The target was Inhibitor of vertebrate lysozyme (Ivy), from the Cyanobacteriota/Melainabacteria group.

Target sequence: MKTIKAFAVLGLLSILNACSGSAVAAENYPFEIKKANRAALRTYQKIVPATYMAMPWIYTLEGTSPPMSITKFKGKDFYYGSVCMPHNCGGNTVIFLIAKDASSAYGLLCSDSLTKGKEVEFGAHDDAAKKLMEKQLAN

Starting minibinder: MASELYPVSYGGRELSIDEAAILREAARYAKRKGMRLDTDEGLSRAVRSFLDYLEDKGLDSDSVARVFTPSALAYLKREYERLPA

Co-folded model of the target and the binder:
Amino acid sequence: MKTIKAFAVLGLLSILNACSGSAVAAENYPFEIKKANRAALRTYQKIVPATYMAMPWIYTLEGTSPPMSITKFKGKDFYYGSVCMPHNCGGNTVIFLIAKDASSAYGLLCSDSLTKGKEVEFGAHDDAAKKLMEKQLAN
Amino acid sequence: MASELYPVSYGGRELSIDEAAILREAARYAKRKGMRLDTDEGLSRAVRSFLDYLEDKGLDSDSVARVFTPSALAYLKREYERLPA
């Protein structure tokens, strides 16, 4: 009886040790940025217009997506990817560029339901960022 | 939330008591900071500032952000206008 309880205690300690592995947070998909690089996601969130903040696929990038890439932009590493609206992916996409050092971010929303198919830039206009994000949207 | 939830209707949408309380707190926050809510840009800055404030306090700002639907934003502006300067 005590031996069984001792094994259960050791099992709990093993679980706790496994939980300490959180320092190896994945960052292959846009939704993983929140956990892997909270500061970078917050920089992106600061440029999201209020009208979209209630939509997790836009505000926290928690939606349908392929893996994102890391690209060099303005001499820095950026998360570069897209997220589409769950259950309505066709024609409803946000493209992002988020500096891994959290210094800057860009967003481009094109949504049949939200923007009537027009492109809406998040934050300050940047021609190079817009063109790079438009390349992701075209594919 | 052991408290009772009572829906509050605005703009054809029901808000829970907890959602209305969040929006009233956001309005108080914006008034304390002297922020203008009469433009879309000002409204966006005020909501972002409030969410950042919550994040800095260790609260789940991403869950709170889901409250700020278009009808909730209209309620926020109305509550702001009711507060003393």

All structures and binding outcomes here are computational predictions, a model's best guesses rather than measured results.

The first candidate was S44G+R48Y+E55I+F68Y. Binder S44 and R48 had hydrogen-bonded to the target backbone, S44 at A50 and R48 at K46 and V48. Binder E55 had a salt bridge to target R38, and F68 grazed target A50 and A54. The variant was expected to fall far short of the starting design in binding. The model could not place it reliably, perhaps because several polar anchors went at once.

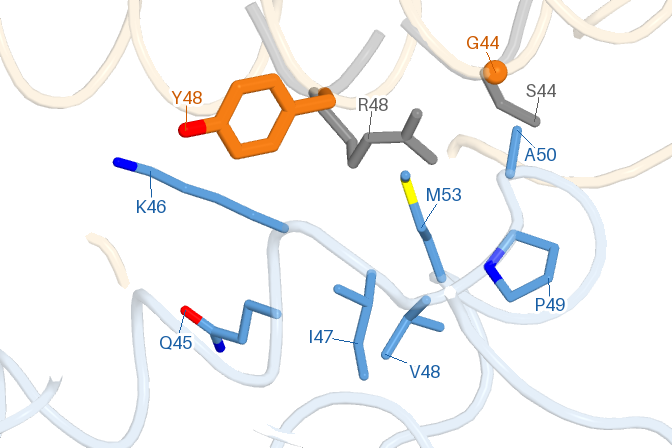
R48Y and S44G overlaid on the earlier pose near target K46, V48 and A50, with old side chains gray, new ones orange and target residues blue. The close-ups each come from a single predicted structure, whose polar contacts are dashed; the text follows the consensus of the predictions, so the two can differ.

S44T+R48N changed the same two backbone-binding residues, which had also rested against target A50 (S44) and K46 and M53 (R48). Predicted affinity improved greatly, making this the current lead. T44 kept the hydrogen bond to target A50 and added packing on P49, while N48 hydrogen-bonded to target R42 and lay against K46. Binder D52 also gained a salt bridge to target K46, and L43 settled on target A50. Taking an arginine away from a positive patch plausibly helped, though the two replacements were not tested separately.

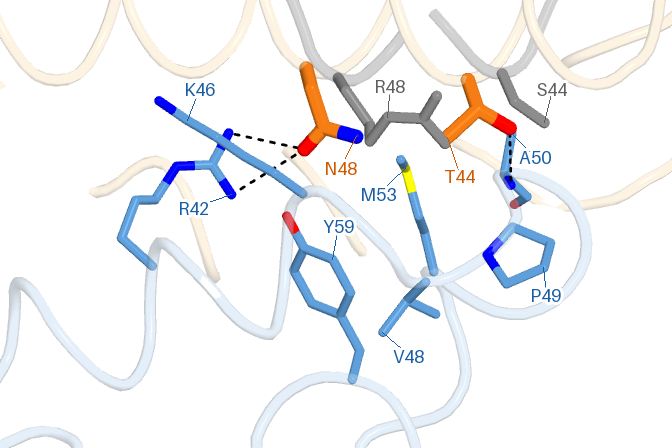
R48N and S44T beside target R42, K46, P49 and A50.

Next came L43F+L51Q+D60E+L73I. Binder L43 and L73 had sat on target A50, L51 had brushed target R42, M53 and Y59, and D60 had just reached target K34. The modelled interaction suffered badly. Yet F43 and I73 still met target A50, Q51 hydrogen-bonded to target Y59, and E60 formed a salt bridge with target K34. These contacts do not explain the drop, but they show that extra polar bonds need not make a better design.

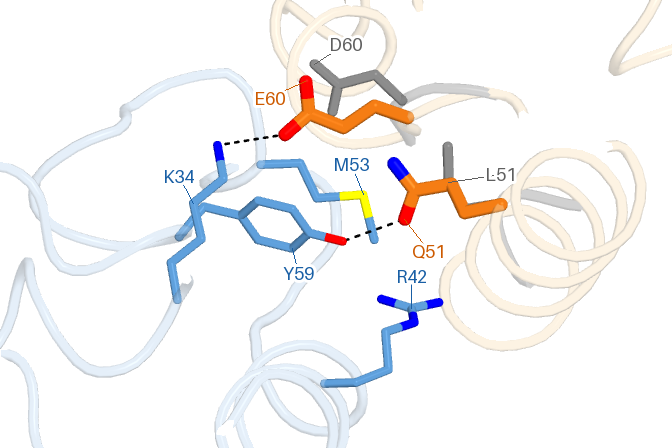
L51Q and D60E with target K34, R42, M53 and Y59.

In V47W+N48E+E55D+R66V, binder V47 had packed on target M53, N48 had bonded to target R42, E55 had paired with target R38, and R66 had contacted target P56 and E62. This candidate was predicted to bind far less well than the current lead, and no trustworthy pose emerged. Tryptophan may have been too bulky, or aspartate too short to reach target R38.

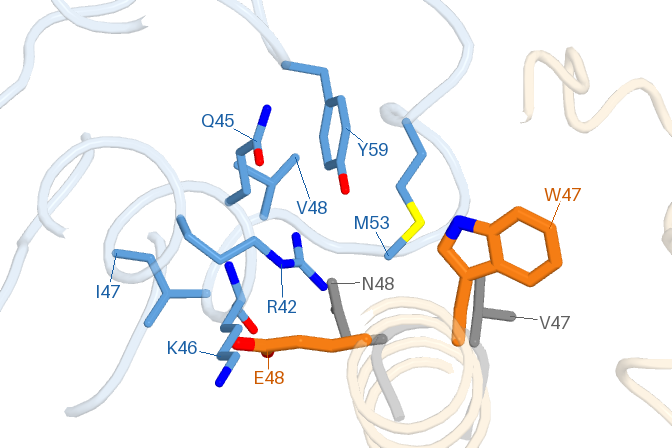
N48E and V47W overlaid on the earlier pose near target R42, K46 and M53.

T69V+L73E replaced a binder loop threonine that skimmed target A54 and the leucine on target A50. Computed affinity was severely compromised. V69 remained just as marginal, while E73 only grazed target A50 and T51. A charged group is a poor partner for an alanine methyl, so lost hydrophobic packing was the likelier cause.

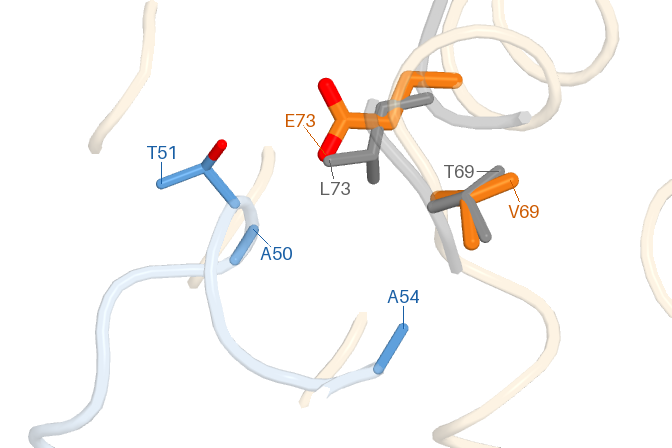
L73E and T69V near target A50, T51 and A54.

Y10V+R13V+V47L+Y53E altered binder V47, which lay on target M53, and three residues without steady target contact. The predicted interaction benefited, and this became the current lead, with T44 and N48 retained. L47 still packed on target M53, and the other three stayed off the interface. The longer leucine may have fitted the methionine better, although the remote replacements could have contributed through the binder's fold or charge.

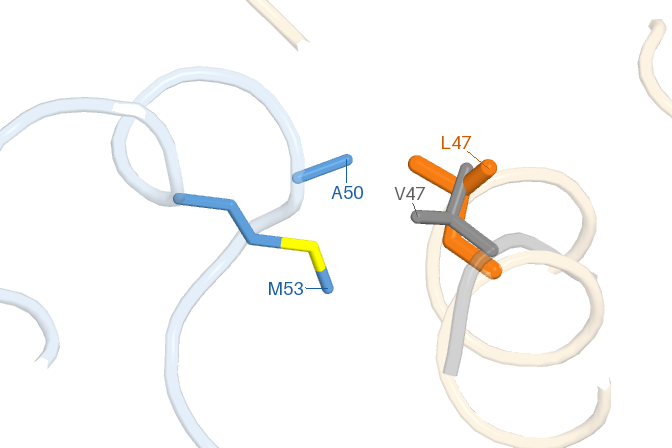
V47L beside target A50 and M53, with the old binder overlaid on the new pose.

L47V+N48R restored two starting residues, where the leucine had contacted target M53 and the asparagine target R42 and K46. The variant was expected to trail the current lead in binding. V47 still met target M53, and R48 bonded to the backbone of target K46. Binder D56 gained a salt bridge to target R42, but D52 lost its own to target K46. That fitted the idea that arginine at binder position 48 disturbs the charge pairing, though the smaller valine may also have cost something.

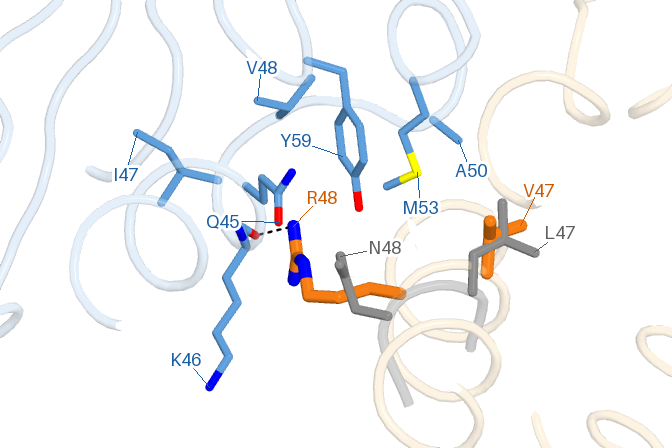
N48R and L47V near target K46, V48 and M53.

With A2N+R66E, binder A2 had been away from the interface, while R66 had packed on target P56 and formed a salt bridge with target E62. Predicted affinity was essentially unaltered, so the current lead stayed. E66 kept the packing on target P56 without the salt bridge, suggesting that the ion pair contributed little.

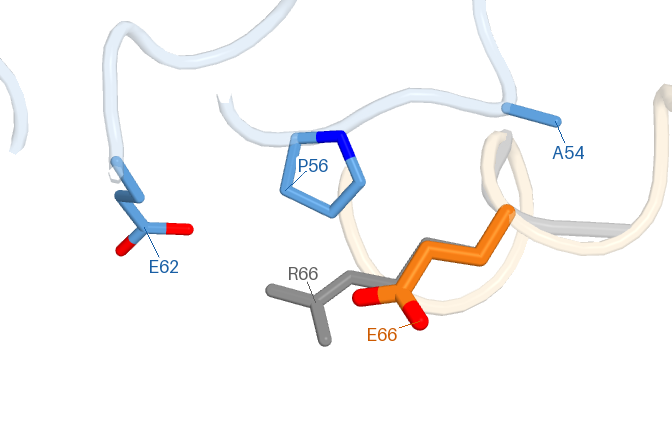
R66E with target A54, P56 and E62.

D56E+R66E combined that charge reversal beside target P56 and E62 with a replacement at binder D56, which had no steady target contact in the current lead. The modelled interaction was about the same, and neither replacement was kept. E56 found no partner and E66 again rested on target P56, further evidence that the positive charge was dispensable.

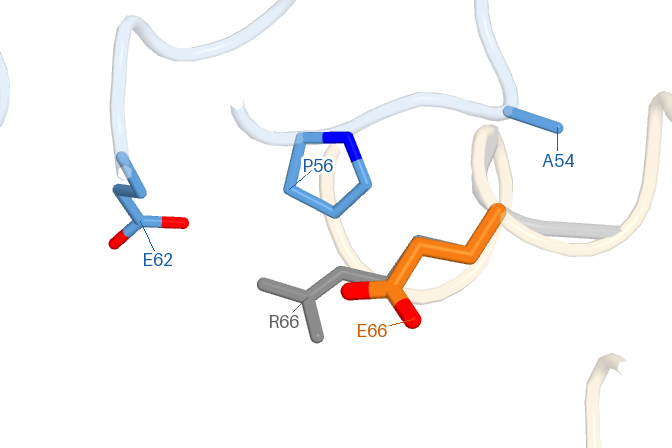
R66E next to target P56 and E62.

D52S+D62L replaced two binder aspartates. D52 had salt bridges to target R42 and K46, and D62 had them to target K34 and R38, along with a hydrogen bond to Q45 and packing on T60. Binding was expected to be far weaker than for the current lead, and the model found no convincing arrangement. Each carboxylate had served two positive side chains, so losing both probably removed much of the electrostatic match.

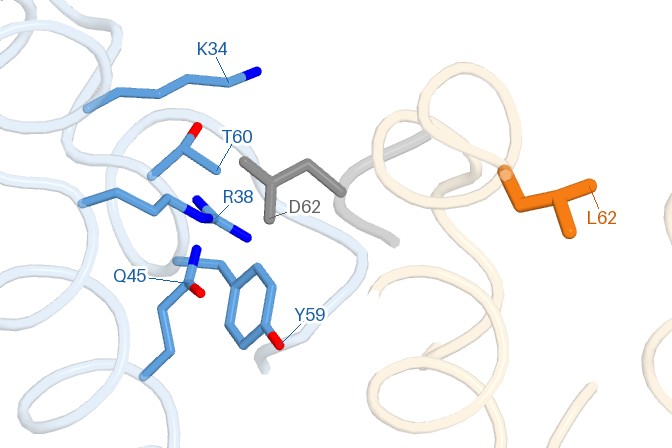
D62L overlaid on the earlier pose among target K34, R38, Q45 and T60.

D56E+L59E involved two binder residues with no lasting hold on the target. Computed affinity was roughly unchanged, and the current lead stood. Neither glutamate engaged the target, and binder D62 stopped packing on target K34. Extra negative charge apparently offered little without a partner in reach.

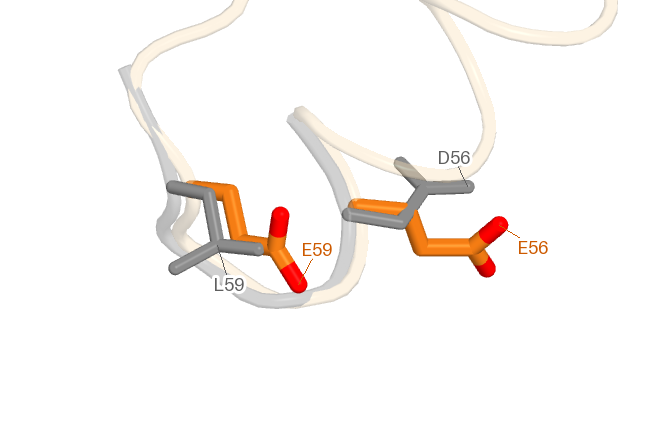
D56E and L59E on the binder.

In A2V+L51S+D52R+D60M, binder D52 had bridged target R42 and K46. L51 had lightly touched target R42, M53 and Y59, D60 had grazed target K34, and A2 had no steady contact with the target. The predicted interaction suffered heavily. R52 sat close to the like charges of target R42 and K46, and binder N48 traded a hydrogen bond to target R42 for bonds to target Q45 and Y59. Repulsion was the likeliest culprit, and new links from binder S51 and E55 to target R42 did not compensate.

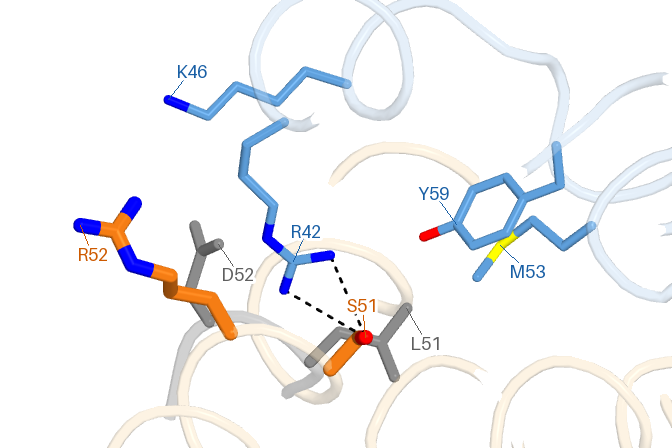
D52R and L51S facing target R42, K46, M53 and Y59.

A65D+P70Q changed binder A65, which packed on target Y59, and P70, which skimmed target T51. The candidate was predicted to fall well behind the current lead in binding, with no dependable pose. Pressing a carboxylate against the aromatic ring may have been costly, and losing the proline may have loosened the start of the binder's fourth helix.

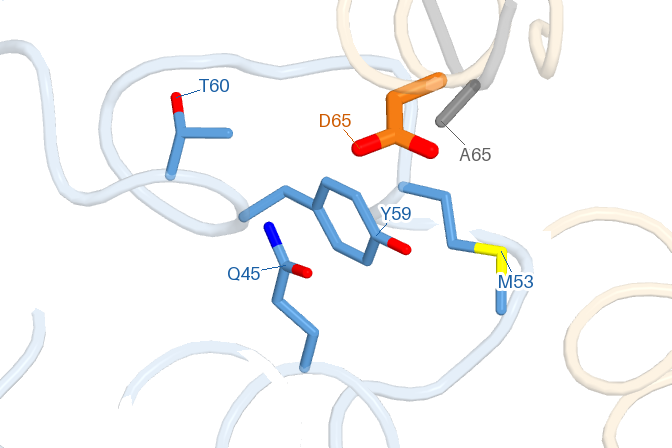
A65D overlaid on the earlier pose near target M53, Y59 and T60.

N48S+D60N+D62Q+F68I altered binder N48, bonded to target R42, and D62, paired with target K34 and R38. D60 had only brushed target K34, and F68 target A50, M53 and A54. Predicted affinity was badly compromised, and the binder's placement was uncertain. Glutamine can hydrogen-bond but cannot form the aspartate's salt bridges, which may account for part of the loss.

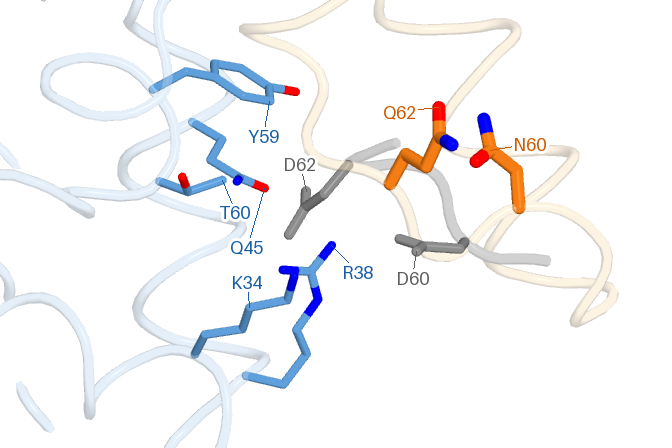
D62Q and D60N overlaid on the earlier pose near target K34, R38 and Q45.

N48T+D52E+A65L+F68D replaced binder N48 and D52 at target R42 and K46, A65 on target Y59, and F68 at the fringe of target A50, M53 and A54. The modelled interaction suffered greatly, and no reliable complex was obtained. Binder position 52 had kept its charge, so altered reach, crowding by leucine or the loss of the phenylalanine were all possible causes.

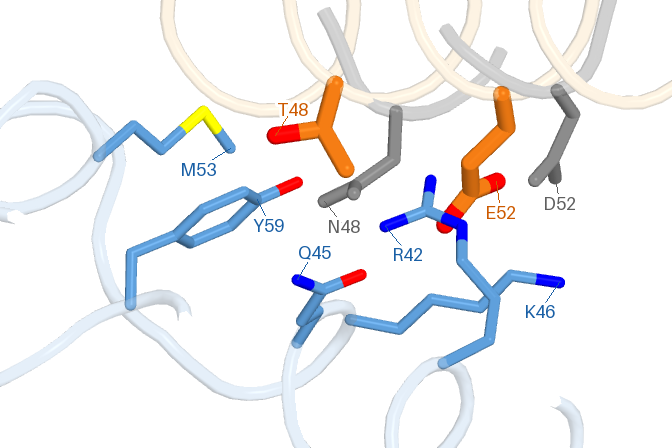
N48T and D52E overlaid on the earlier pose near target R42 and K46.

D52S+D62W+R66L+P70I changed the aspartates paired with target K34, R38, R42 and K46, plus binder R66 at target P56 and E62 and binder P70 near target T51. It was expected to bind far more weakly than the current lead, and the model could not settle on a pose. As with D52S+D62L, the missing carboxylates were the natural suspects.

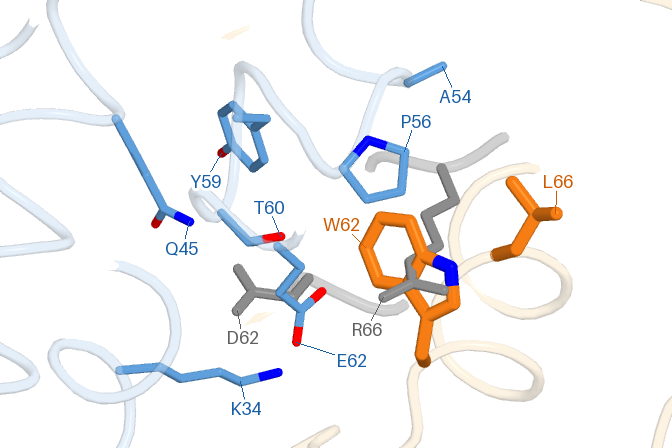
D62W and R66L overlaid on the earlier pose near target K34, P56, T60 and E62.

The best design overall carried Y10V+R13V+S44T+V47L+R48N+Y53E. It was predicted to bind far better than the starting design, with a confidently modelled interface.

Final sequence: MASELYPVSVGGVELSIDEAAILREAARYAKRKGMRLDTDEGLTRALNSFLDELEDKGLDSDSVARVFTPSALAYLKREYERLPA

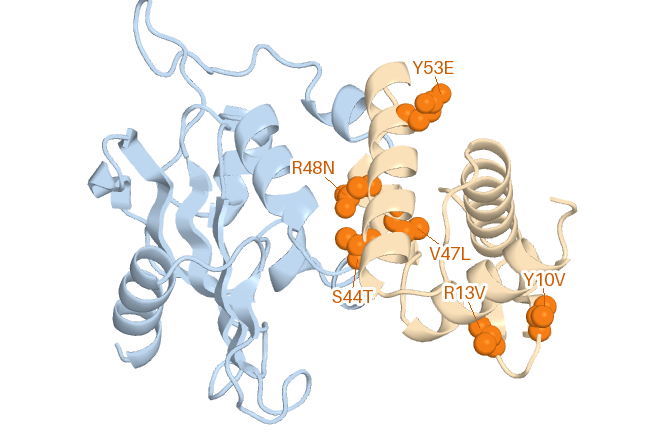
The final complex, with the target pale blue, the binder pale orange and side chains that differ from the start as orange spheres.

The predictions favored a binder that met the target's positive patch with well-placed acids: D52 for target R42 and K46, D62 for target K34 and R38, and E55 for target R38, helped by a hydrogen bond from binder S61. Beside them, they favored neutral polar residues, with N48 bonding to target R42 and T44 to the backbone of target A50. The rest of the interface was largely nonpolar, with binder L43 and L73 on target A50, L47 on target M53 and a small A65 on target Y59. Binder position 66 accepted either charge while packing on target P56.

The predictions argued against arginine at binder position 48 or 52, removing the paired aspartates, and putting acids at the nonpolar positions 65 and 73. Every candidate changed several residues together, so these single-position preferences remain inferences.